The target is a DUF4019 domain-containing protein from Novosphingobium.

Target sequence (residues cited without a prefix): MEYLGSGPIDWLCSAEAFLALVDRDDWAASWQATHKSFQLLNTVDWWAKASEGVRGRVGKPITRRLEKVDFTPAPPNGYWTVTFKARYAKAGDVTETLQMASEDGGWKVTAITVE

Starting antibody Fv (heavy chain H: and light chain L:, each numbered sequentially): VH: EVQLQESGPSLVKPSQTLSLTCSVTGDSVTNGYWSWIRKFPGNKLEYMGYINYKGYTYYHPSLKSRISITRDTSKNQYYLQLNSVTTEDTATYYCARQFDFYWGQGTSVTVSS VL: DIVLTQSPATLSVTPGDSVSLSCRASQSIILLLHWYQQKSHESPRLLIKYASNRVSGIPSRFSGSGSGTDFTLSINSVETEDFGMYFCQQITGDPLTFGGGTKLEIK

A model of the two together, with the target as the first chain:
């Protein structure tokens, strides 16, 4: 765990901050919070349209709890996989999985799946 | 696959500096976090500190005045120095990769006059 | 420091028994707890990482559960090679700390 007041769980804080933006339908801000690798592959317009589609199918978020975390020591600096159990108004219980990659001394979302 | 091996003296006199080397194969010490942990007689484990991929260190507060962890990336090694040892520093010392905790075999160090 | 309290200190069982080992943290550590096995004269062996993630190569009879402050390592149908010491470790706060251990021994 790295020092500097950021704490050893700043990857979790970043994951939760990203999901808070998504929960508010702030597609532009959530996209800006993603890792550059995600941004290179996905435009903000694509992200907004894809996210609106998913929101329409699953409904509003109701609850979320942390279910599982794991660290994969793969180049360049490892990846955190963060899994939440969430409940949505239309879809009911779903599993949200985020992958976090390091960027400029922090951690950012590089992948998300909802199932 | 990652392998770690500790080396250094098995006997150190009180007030001297304990110096240990961890030799790493199968990964680079410039990736991830590289720790020192010791096990006292009686099975108590103490996390001593780490050096990370940027060369930043963390030290257990009780050791902070006496401990130094460094690395040599060209040799793919990292090191423990513990100054001013006493008999209470007698332990088995392990090096380990922190997040998935591949451990070395351990090296027994006795501090005795 | 975050104190990890393991119980029981010693657990005597017959091969084939199922057992649960407890680790309780002095404050929430979320899911950031590892379980290790250590046999005599060997290095610790990581069994479960992040409360519930069994490490590759670890037999399925080992499982972990819990979150927050209360964590359990379960061994279903203990085998003779399972006897030894078991430690939990938290990785949320400085310093990283270990529990005092549970000795699993043959009855």
């Amino acid at each position: 765990m790295e020092y500097l007041g950021s704490g050893p769980i700043d990857w979790l804080c970043s994951a939760e901050a990203f999901l808070a933006l998504v929960d508010r339908d702030d597609w532009a801000a959530s996209w800006q919070a993603t890792h550059k690798s995600f941004q290179l592959l996905n435009t903000v317009d694509w992200w907004a349209k894809a996210s609106e589609g998913v929101r329409g199918r699953v409904g509003k978020p109701i609850t979320r709890r942390l279910e599982k975390v794991d660290f994969t020591p793969a180049p360049p600096n490892g990846y955190w996989t963060v899994t939440f159990k969430a409940r949505y108004a239309k879809a009911g219980d779903v599993t949200e999985t985020l992958q976090m990659a390091s960027e400029d001394g922090g951690w950012k979302v590089t992948a998300i799946t909802v199932e | 696959e990652v392998q770690l091996q500790e080396s250094g003296p098995s006997l150190v006199k009180p007030s001297q500096t304990l110096s240990l080397t961890c030799s790493v194969t199968g990964d680079s010490v410039t990736n991830g976090y590289w720790s020192w942990i010791r096990k006292f007689p009686g099975n108590k484990l103490e996390y001593m500190g780490y050096i990370n991929y940027k060369g930043y260190t963390y030290y257990h507060p009780s050791l902070k005045s006496r401990i130094s962890i460094t690395r040599d990336t060209s040799k793919n090694q990292y090191y423990l120095q513990l100054n001013s040892v006493t008999t209470e520093d007698t332990a088995t010392y392990y090096c380990a990769r922190q997040f998935d905790f591949y451990w070395g075999q351990g090296t027994s160090v006795t501090v005795s006059s | 420091d975050i104190v990890l309290t393991q119980s029981p200190a010693t657990l005597s069982v017959t091969p084939g028994d199922s057992v649960s080992l407890s680790c309780r943290a002095s404050q929430s550590i979320i899911l950031l707890l590892h379980w290790y096995q250590q046999k005599s004269h060997e290095s610790p062996r990581l069994l479960i990482k992040y409360a519930s993630n069994r490490v590759s190569g670890i037999p399925s009879r080992f499982s972990g559960s819990g979150s927050g402050t209360d964590f359990t390592l379960s061994i279903n149908s203990v085998e003779t090679e399972d006897f030894g010491m078991y430690f939990c470790q938290q990785i949320t706060g400085d310093p990283l700390t270990f529990g005092g251990g549970t000795k699993l021994e043959i009855k």

None of these binders has been made or tested, so every structure and binding effect is a prediction.

Problem: Is the variant with L:I30->L and L:L32->S predicted to bind more poorly than the starting design, our first template?

Solution: Yes, far more poorly. In the template's CDR-L1, L:I30 rests against I9 and L12, and L:L32 against the helical W11. The variant has no reliable pose. Small, polar serine probably covers tryptophan badly, but the two substitutions cannot be judged separately.

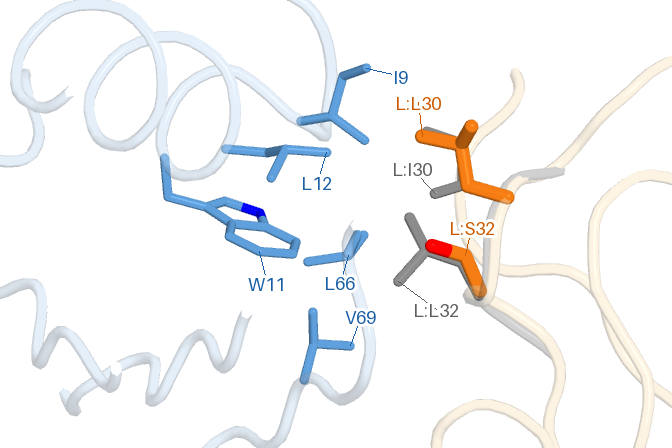
L:I30->L and L:L32->S overlaid on the earlier pose near I9, W11 and L12, with old side chains gray, new ones orange and target residues blue. Dashes in these pictures mark polar contacts in a single prediction; the text follows the consensus of the predictions, so the two can differ.

Problem: Is H:Y33->H with L:Y50->L likely to gain or lose affinity?

Solution: Likely neither, and the template stays. Position H:33 in CDR-H1 makes no lasting contact either way. In CDR-L2, leucine covers the same V69, D70, F71 and W80 as L:Y50, suggesting that a ring is optional there. Nearby, L:K49 gains a hydrogen bond to the F71 backbone, while L:N53 trades packing on K68 for a hydrogen bond to it and contact with D70.

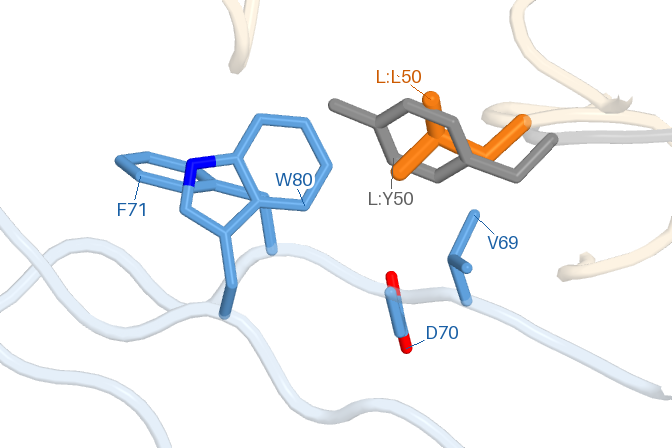
L:Y50->L beside V69, D70, F71 and W80.

Problem: How does L:L32->I affect the modelled bound state?

Solution: It is destabilised. Leucine lies against W11, whereas the isoleucine variant cannot be placed with confidence. The two are equally large and similarly hydrophobic, so shape is the likely issue: isoleucine branches right beside the backbone.

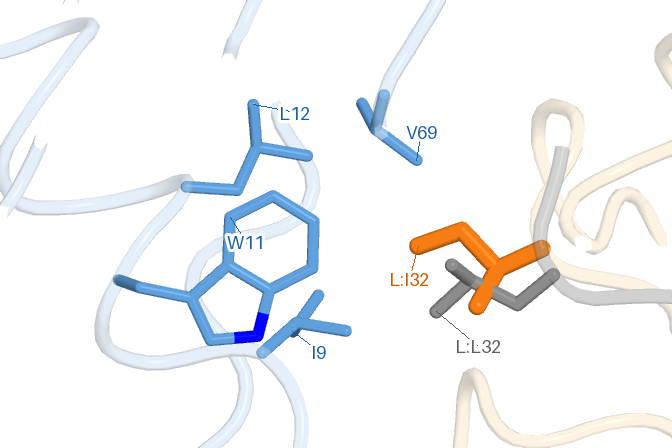
L:L32->I with I9, W11, L12 and V69.

Problem: Is L:Y50->I with L:I91->F bad news for predicted binding?

Solution: Yes, binding is expected to suffer badly. L:Y50 spans V69 through F71 plus W80, L:I91 in CDR-L3 only grazes P8, and the variant has no dependable pose. Isoleucine may fit the strand less well than leucine, or phenylalanine may crowd its neighbours.

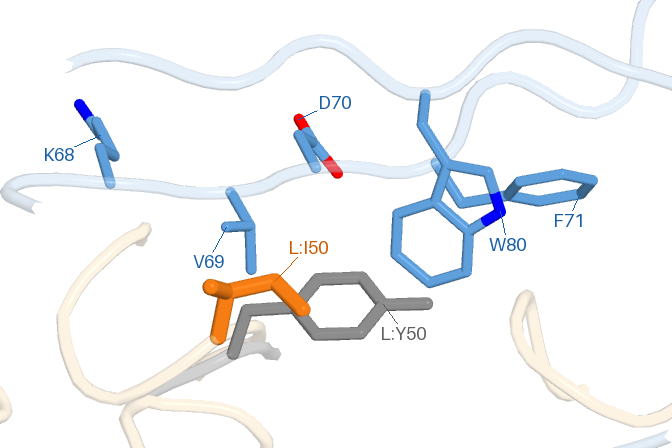
L:Y50->I overlaid on the earlier pose near V69, D70, F71 and W80.

Problem: Would H:Y56->W with L:Y50->D disrupt binding in the model?

Solution: Yes, severely, and the pose becomes uncertain. H:Y56 in CDR-H2 has no stable target contact to lose, which casts suspicion on L:50 without proving it. Aspartate there would bring a negative charge to a largely hydrophobic patch, beside the target's own acidic D70.

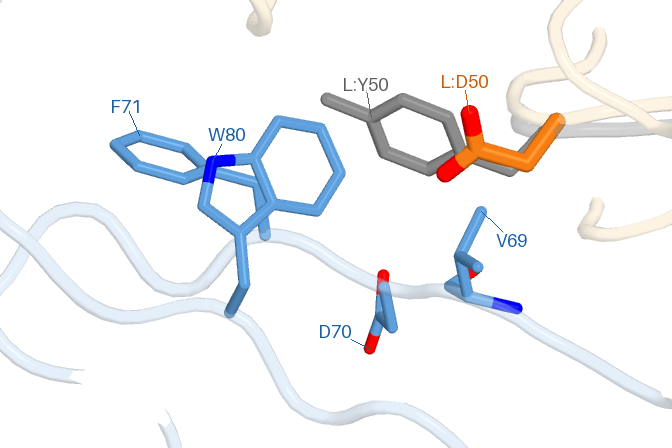
L:Y50->D with V69, D70, F71 and W80.

Problem: Does H:Y50->I help, hurt or leave predicted binding alone?

Solution: It hurts greatly. This CDR-H2 tyrosine only brushes Y3, yet the variant has no convincing pose. So faint a contact does not explain the loss; the ring may support the antibody's own loops.

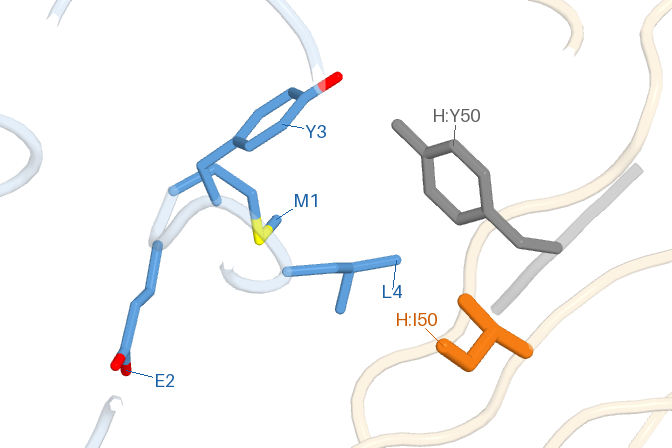
H:Y50->I near M1, E2, Y3 and L4.

Problem: Is the variant with L:L32->M and L:T92->A predicted to bind more poorly than the template?

Solution: No, more strongly, and it becomes the template. Where leucine reaches only W11, methionine meets I9, W11 and W80. Its long, flexible, unbranched side chain plausibly fits among them in a way isoleucine and serine cannot. In CDR-L3, L:A92 adds a faint touch on I9 to threonine's on P8, and may share the credit.

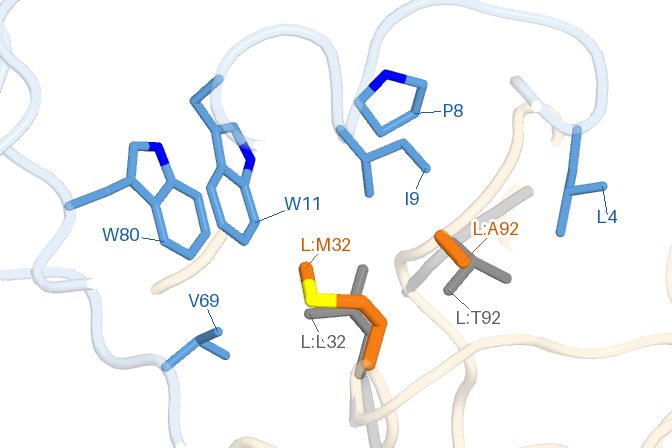
L:L32->M and L:T92->A with P8, I9, W11 and W80.

Problem: Is H:F99->Y likely to gain or lose affinity?

Solution: Affinity probably holds, and the template stays. Either ring at this CDR-H3 position sits against F71 and W80. The pose shifts and L:I30 picks up I9, but the added hydroxyl brings no evident benefit.

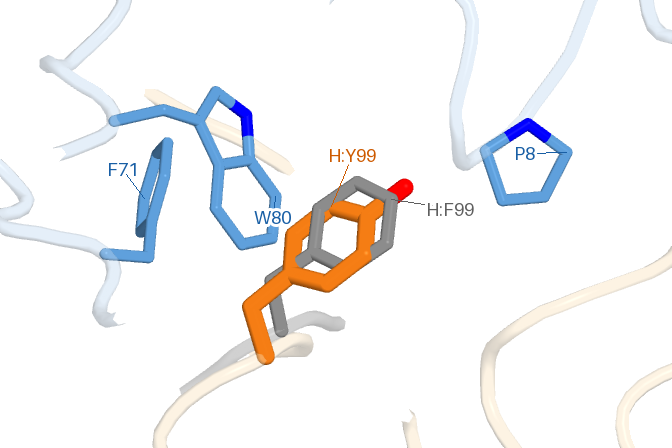
H:F99->Y beside P8, F71 and W80.

Problem: How does H:T30->R with L:D94->A affect the modelled bound state?

Solution: It is destabilised. In CDR-H1, threonine's glancing contact with P76 becomes an equally faint one between arginine and N77. In CDR-L3, L:D94 leans on P8, which alanine hardly reaches. That lost packing is a plausible cause, though the arginine may contribute.

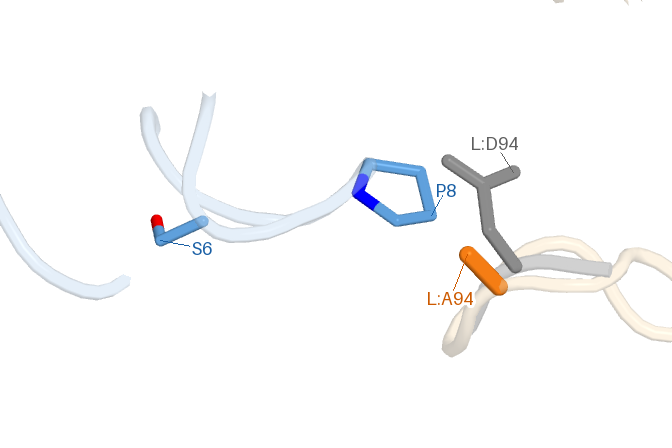
L:D94->A near S6 and P8.

Problem: Is H:F99->I with L:D94->F bad news for predicted binding?

Solution: No, it is neutral news, and the template stays. Isoleucine at H:99 keeps F71 but loses W80, while phenylalanine at L:94 contacts P8 as aspartate does. Both may be harmless, or a loss at one may hide a gain at the other.

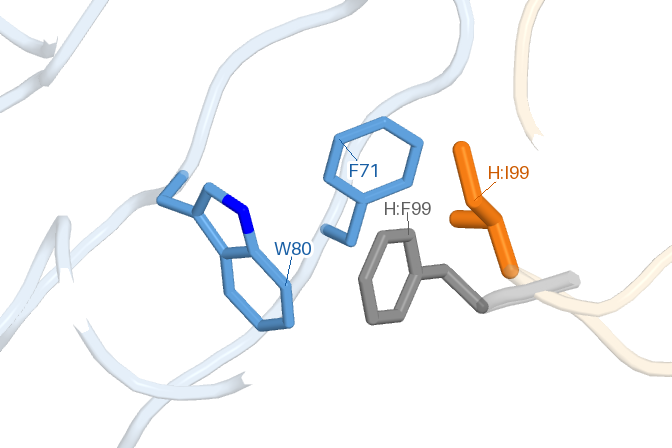
H:F99->I beside F71 and W80.

Problem: Would L:D94->Y disrupt binding in the model?

Solution: No, it greatly enhances predicted binding and gives us a new template. Aspartate meets only P8, while tyrosine lies across G7 and P8. Glycine and proline offer exposed backbone and a nonpolar ring, which suit an aromatic face. The heavy chain also gains contacts on another target loop: H:N31 with P75, H:Y53 with P76 and H:Y33 with N77. The whole Fv may therefore sit better. Phenylalanine showed no such gain, perhaps because it lacks the hydroxyl or because it came with H:F99->I.

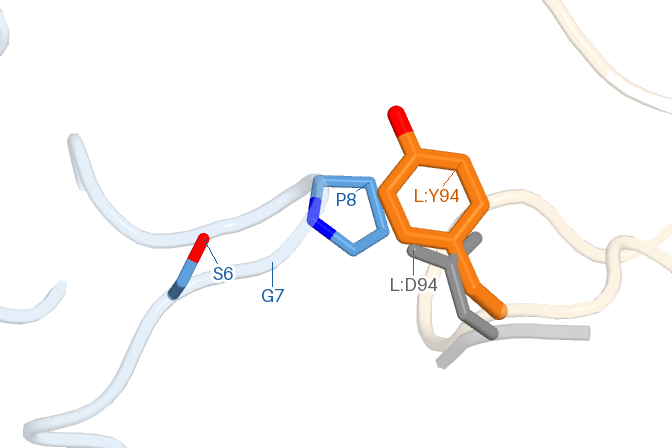
L:D94->Y with S6, G7 and P8.

Problem: Does L:I30->Y with L:G93->D help, hurt or leave predicted binding alone?

Solution: It helps, and both substitutions enter the template. By this step L:I30 rests on L66, whereas tyrosine lies against I9 and L12, a hydrophobic pair that should suit a broad ring. L:93 in CDR-L3 only skims P8 as either glycine or aspartate, and H:Y33 loses N77. The tyrosine is the more visible explanation, but it is not tested alone.

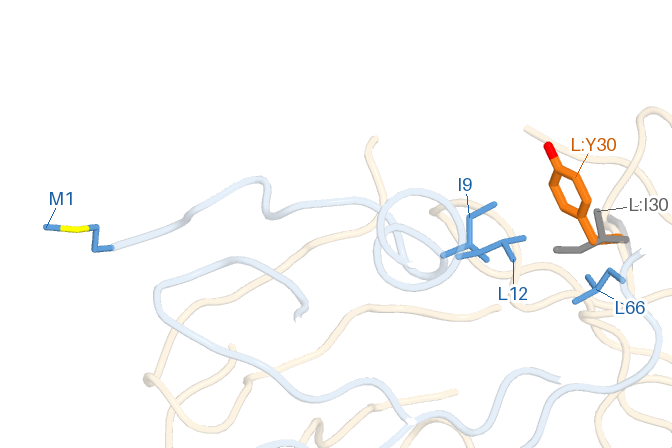
L:I30->Y with I9, L12 and L66.

Problem: Is the variant with H:N31->H and L:Y30->M predicted to bind more poorly than the template?

Solution: Yes. Methionine still reaches I9 and L12. In CDR-H1, histidine gives up asparagine's contact with P75 to pack on P76 and hydrogen bond to its backbone. H:G32 switches its backbone hydrogen bond from P76 to N77, H:Y53 loses P76, L:L31 loses V69, and L:L96 gains P8. The new contacts apparently do not repay the old, though either substitution could be responsible.

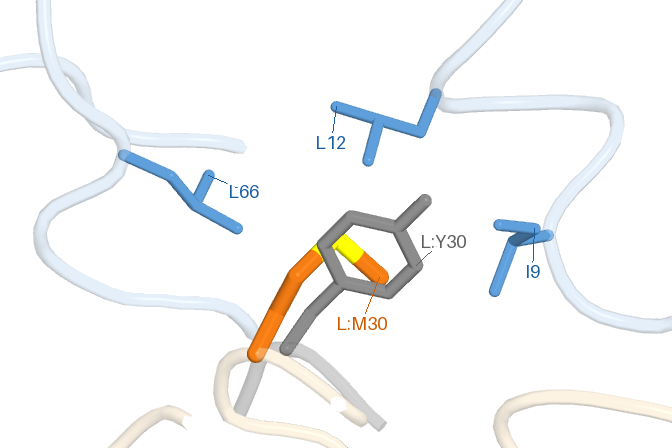
L:Y30->M with I9, L12 and L66.

Problem: Is H:G55->S with L:Y94->R likely to gain or lose affinity?

Solution: It is likely to lose a great deal. H:55 in CDR-H2 has no steady hold on the target before or after. Arginine at L:94 abandons G7 and P8 and only grazes S6. The heavy chain's grip also loosens, as H:N31 loses P75, H:G32 its bond to P76, and H:R97 its contact with P73. Removing the ring is the likelier cause, although serine could distort CDR-H2.

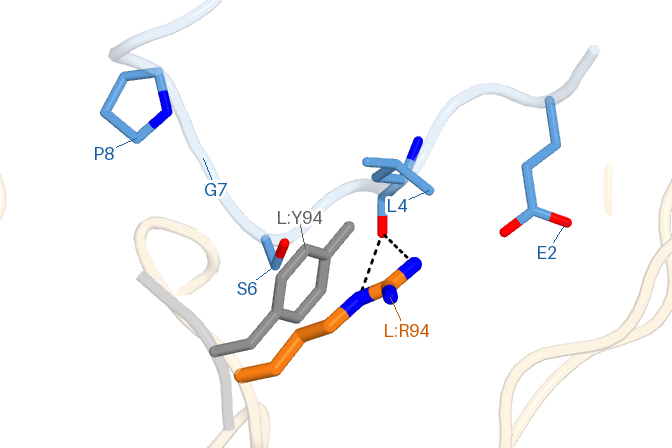
L:Y94->R near S6, G7 and P8.

Problem: How does H:K54->N affect the modelled bound state?

Solution: It is strongly destabilised. This CDR-H2 lysine just reaches G105, and asparagine makes no consistent contact. More tellingly, H:N31, H:G32 and H:Y53 all lose their contacts with P75 or P76. Lysine's length or charge may help position this side of the antibody, but its own contact does not account for the effect.

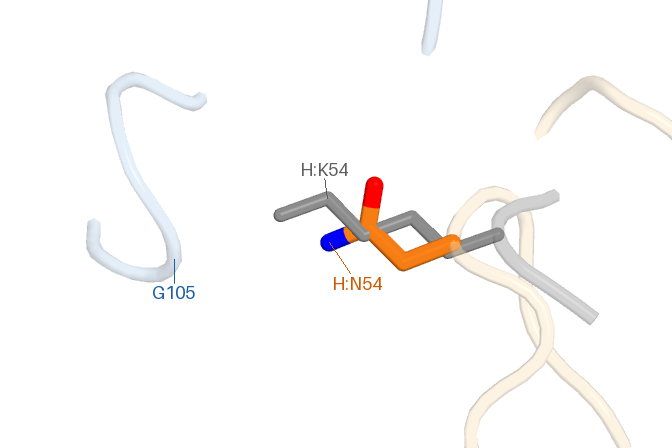
H:K54->N near G105.

Problem: Is H:G32->S bad news for predicted binding?

Solution: Yes, binding is expected to suffer. The backbone hydrogen bond between this CDR-H1 residue and P76 survives, so the contacts offer no explanation. Glycine may allow a backbone shape or a close approach that a side chain hinders.

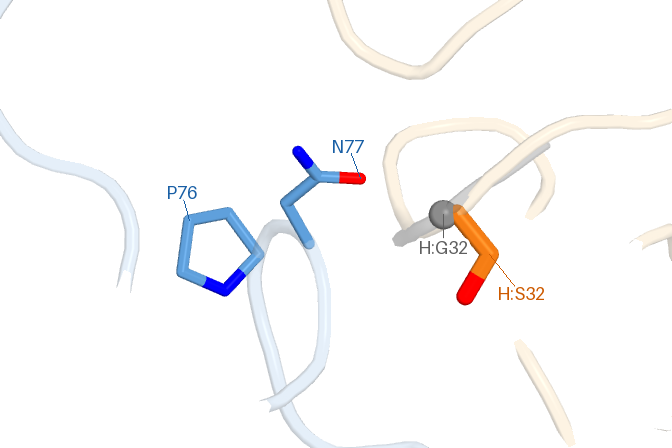
H:G32->S beside P76 and N77.

Problem: Would H:G32->M with L:L31->R disrupt binding in the model?

Solution: Yes, severely. Methionine touches F71, P73, A74, N77 and G78, but the backbone bond to P76 is gone. In CDR-L1, leucine's packing along the strand from L66 to V69 gives way to a hydrogen bond from arginine to the E67 backbone. H:Y53 also loses P76, and L:Y50 loses F71. Either substitution could do the damage, and touching more residues evidently does not ensure a better fit.

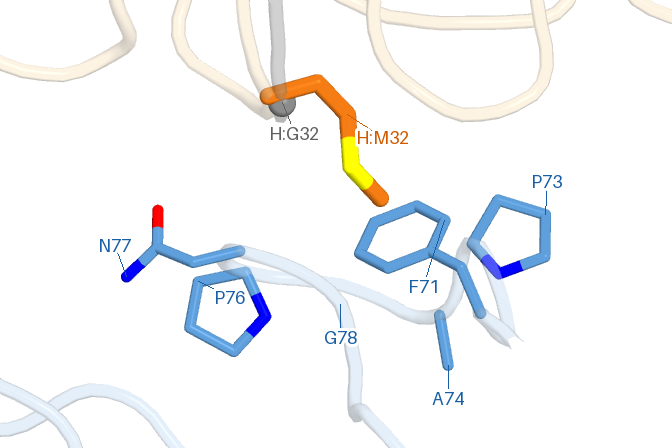
H:G32->M with F71, P73, A74, P76, N77 and G78.

Problem: Does L:A92->L with L:Y94->R help, hurt or leave predicted binding alone?

Solution: It hurts greatly. Leucine firms up alanine's faint contact with I9, and arginine leaves G7 and P8 to pack on and hydrogen bond to S6. The pose shifts, and the heavy chain again loses its contacts with P73, P75 and the P76 backbone. The same pattern in both steps with L:Y94->R points to the missing tyrosine.

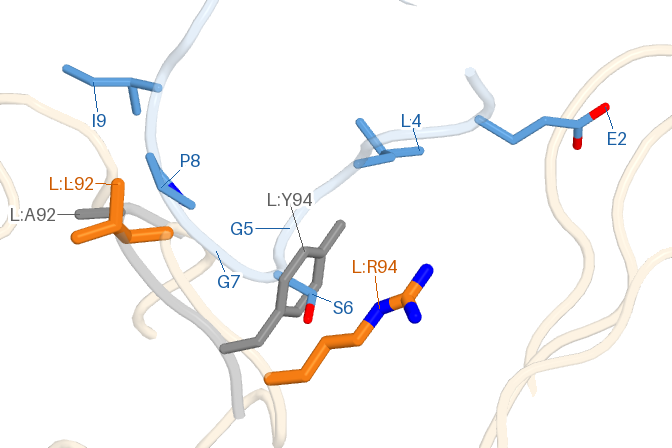
L:Y94->R and L:A92->L with S6, G7, P8 and I9.

The best design keeps the original heavy chain and carries L:I30->Y, L:L32->M, L:T92->A, L:G93->D and L:D94->Y. It has a confidently modelled interface and is predicted to bind far better than the start.

Final sequence: VH: EVQLQESGPSLVKPSQTLSLTCSVTGDSVTNGYWSWIRKFPGNKLEYMGYINYKGYTYYHPSLKSRISITRDTSKNQYYLQLNSVTTEDTATYYCARQFDFYWGQGTSVTVSS VL: DIVLTQSPATLSVTPGDSVSLSCRASQSIYLMLHWYQQKSHESPRLLIKYASNRVSGIPSRFSGSGSGTDFTLSINSVETEDFGMYFCQQIADYPLTFGGGTKLEIK

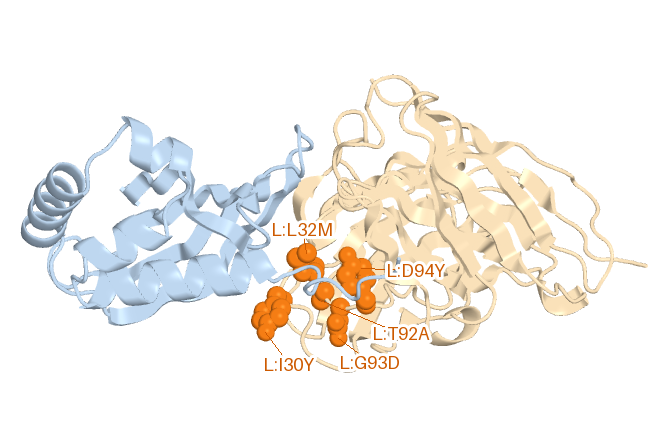
The final complex, with the target pale blue, the binder pale orange and the side chains that differ from the start as orange spheres.

So what does this target want? The predictions favor well-shaped nonpolar cover for its N-terminal loop and helix. Tyrosine at L:94 over G7 and P8 is the clearest gain. Methionine at L:32, among I9, W11 and W80, and tyrosine at L:30, on I9 and L12, are also favored, though each arrives with a partner substitution.

Along the strand from L66 to F71, the favored arrangement has leucine at L:31 and tyrosine or leucine at L:50. It also retains the salt bridge from framework residue L:K49 to D70 and the hydrogen bond from L:N53 to the V69 backbone, neither of which is tested by substitution. Phenylalanine or tyrosine at H:99 covers F71 and W80. The loop from P73 to N77 is held by H:N31, H:G32, H:Y53 and H:R97, with glycine preferred at H:32.

The predictions argue against isoleucine at L:32 and, less directly, against serine there, arginine at L:94 or L:31, and aspartate or isoleucine at L:50. They also favor leaving H:Y50 and H:K54 alone: both hardly meet the target, yet the replacement tried at each sharply lowers predicted binding.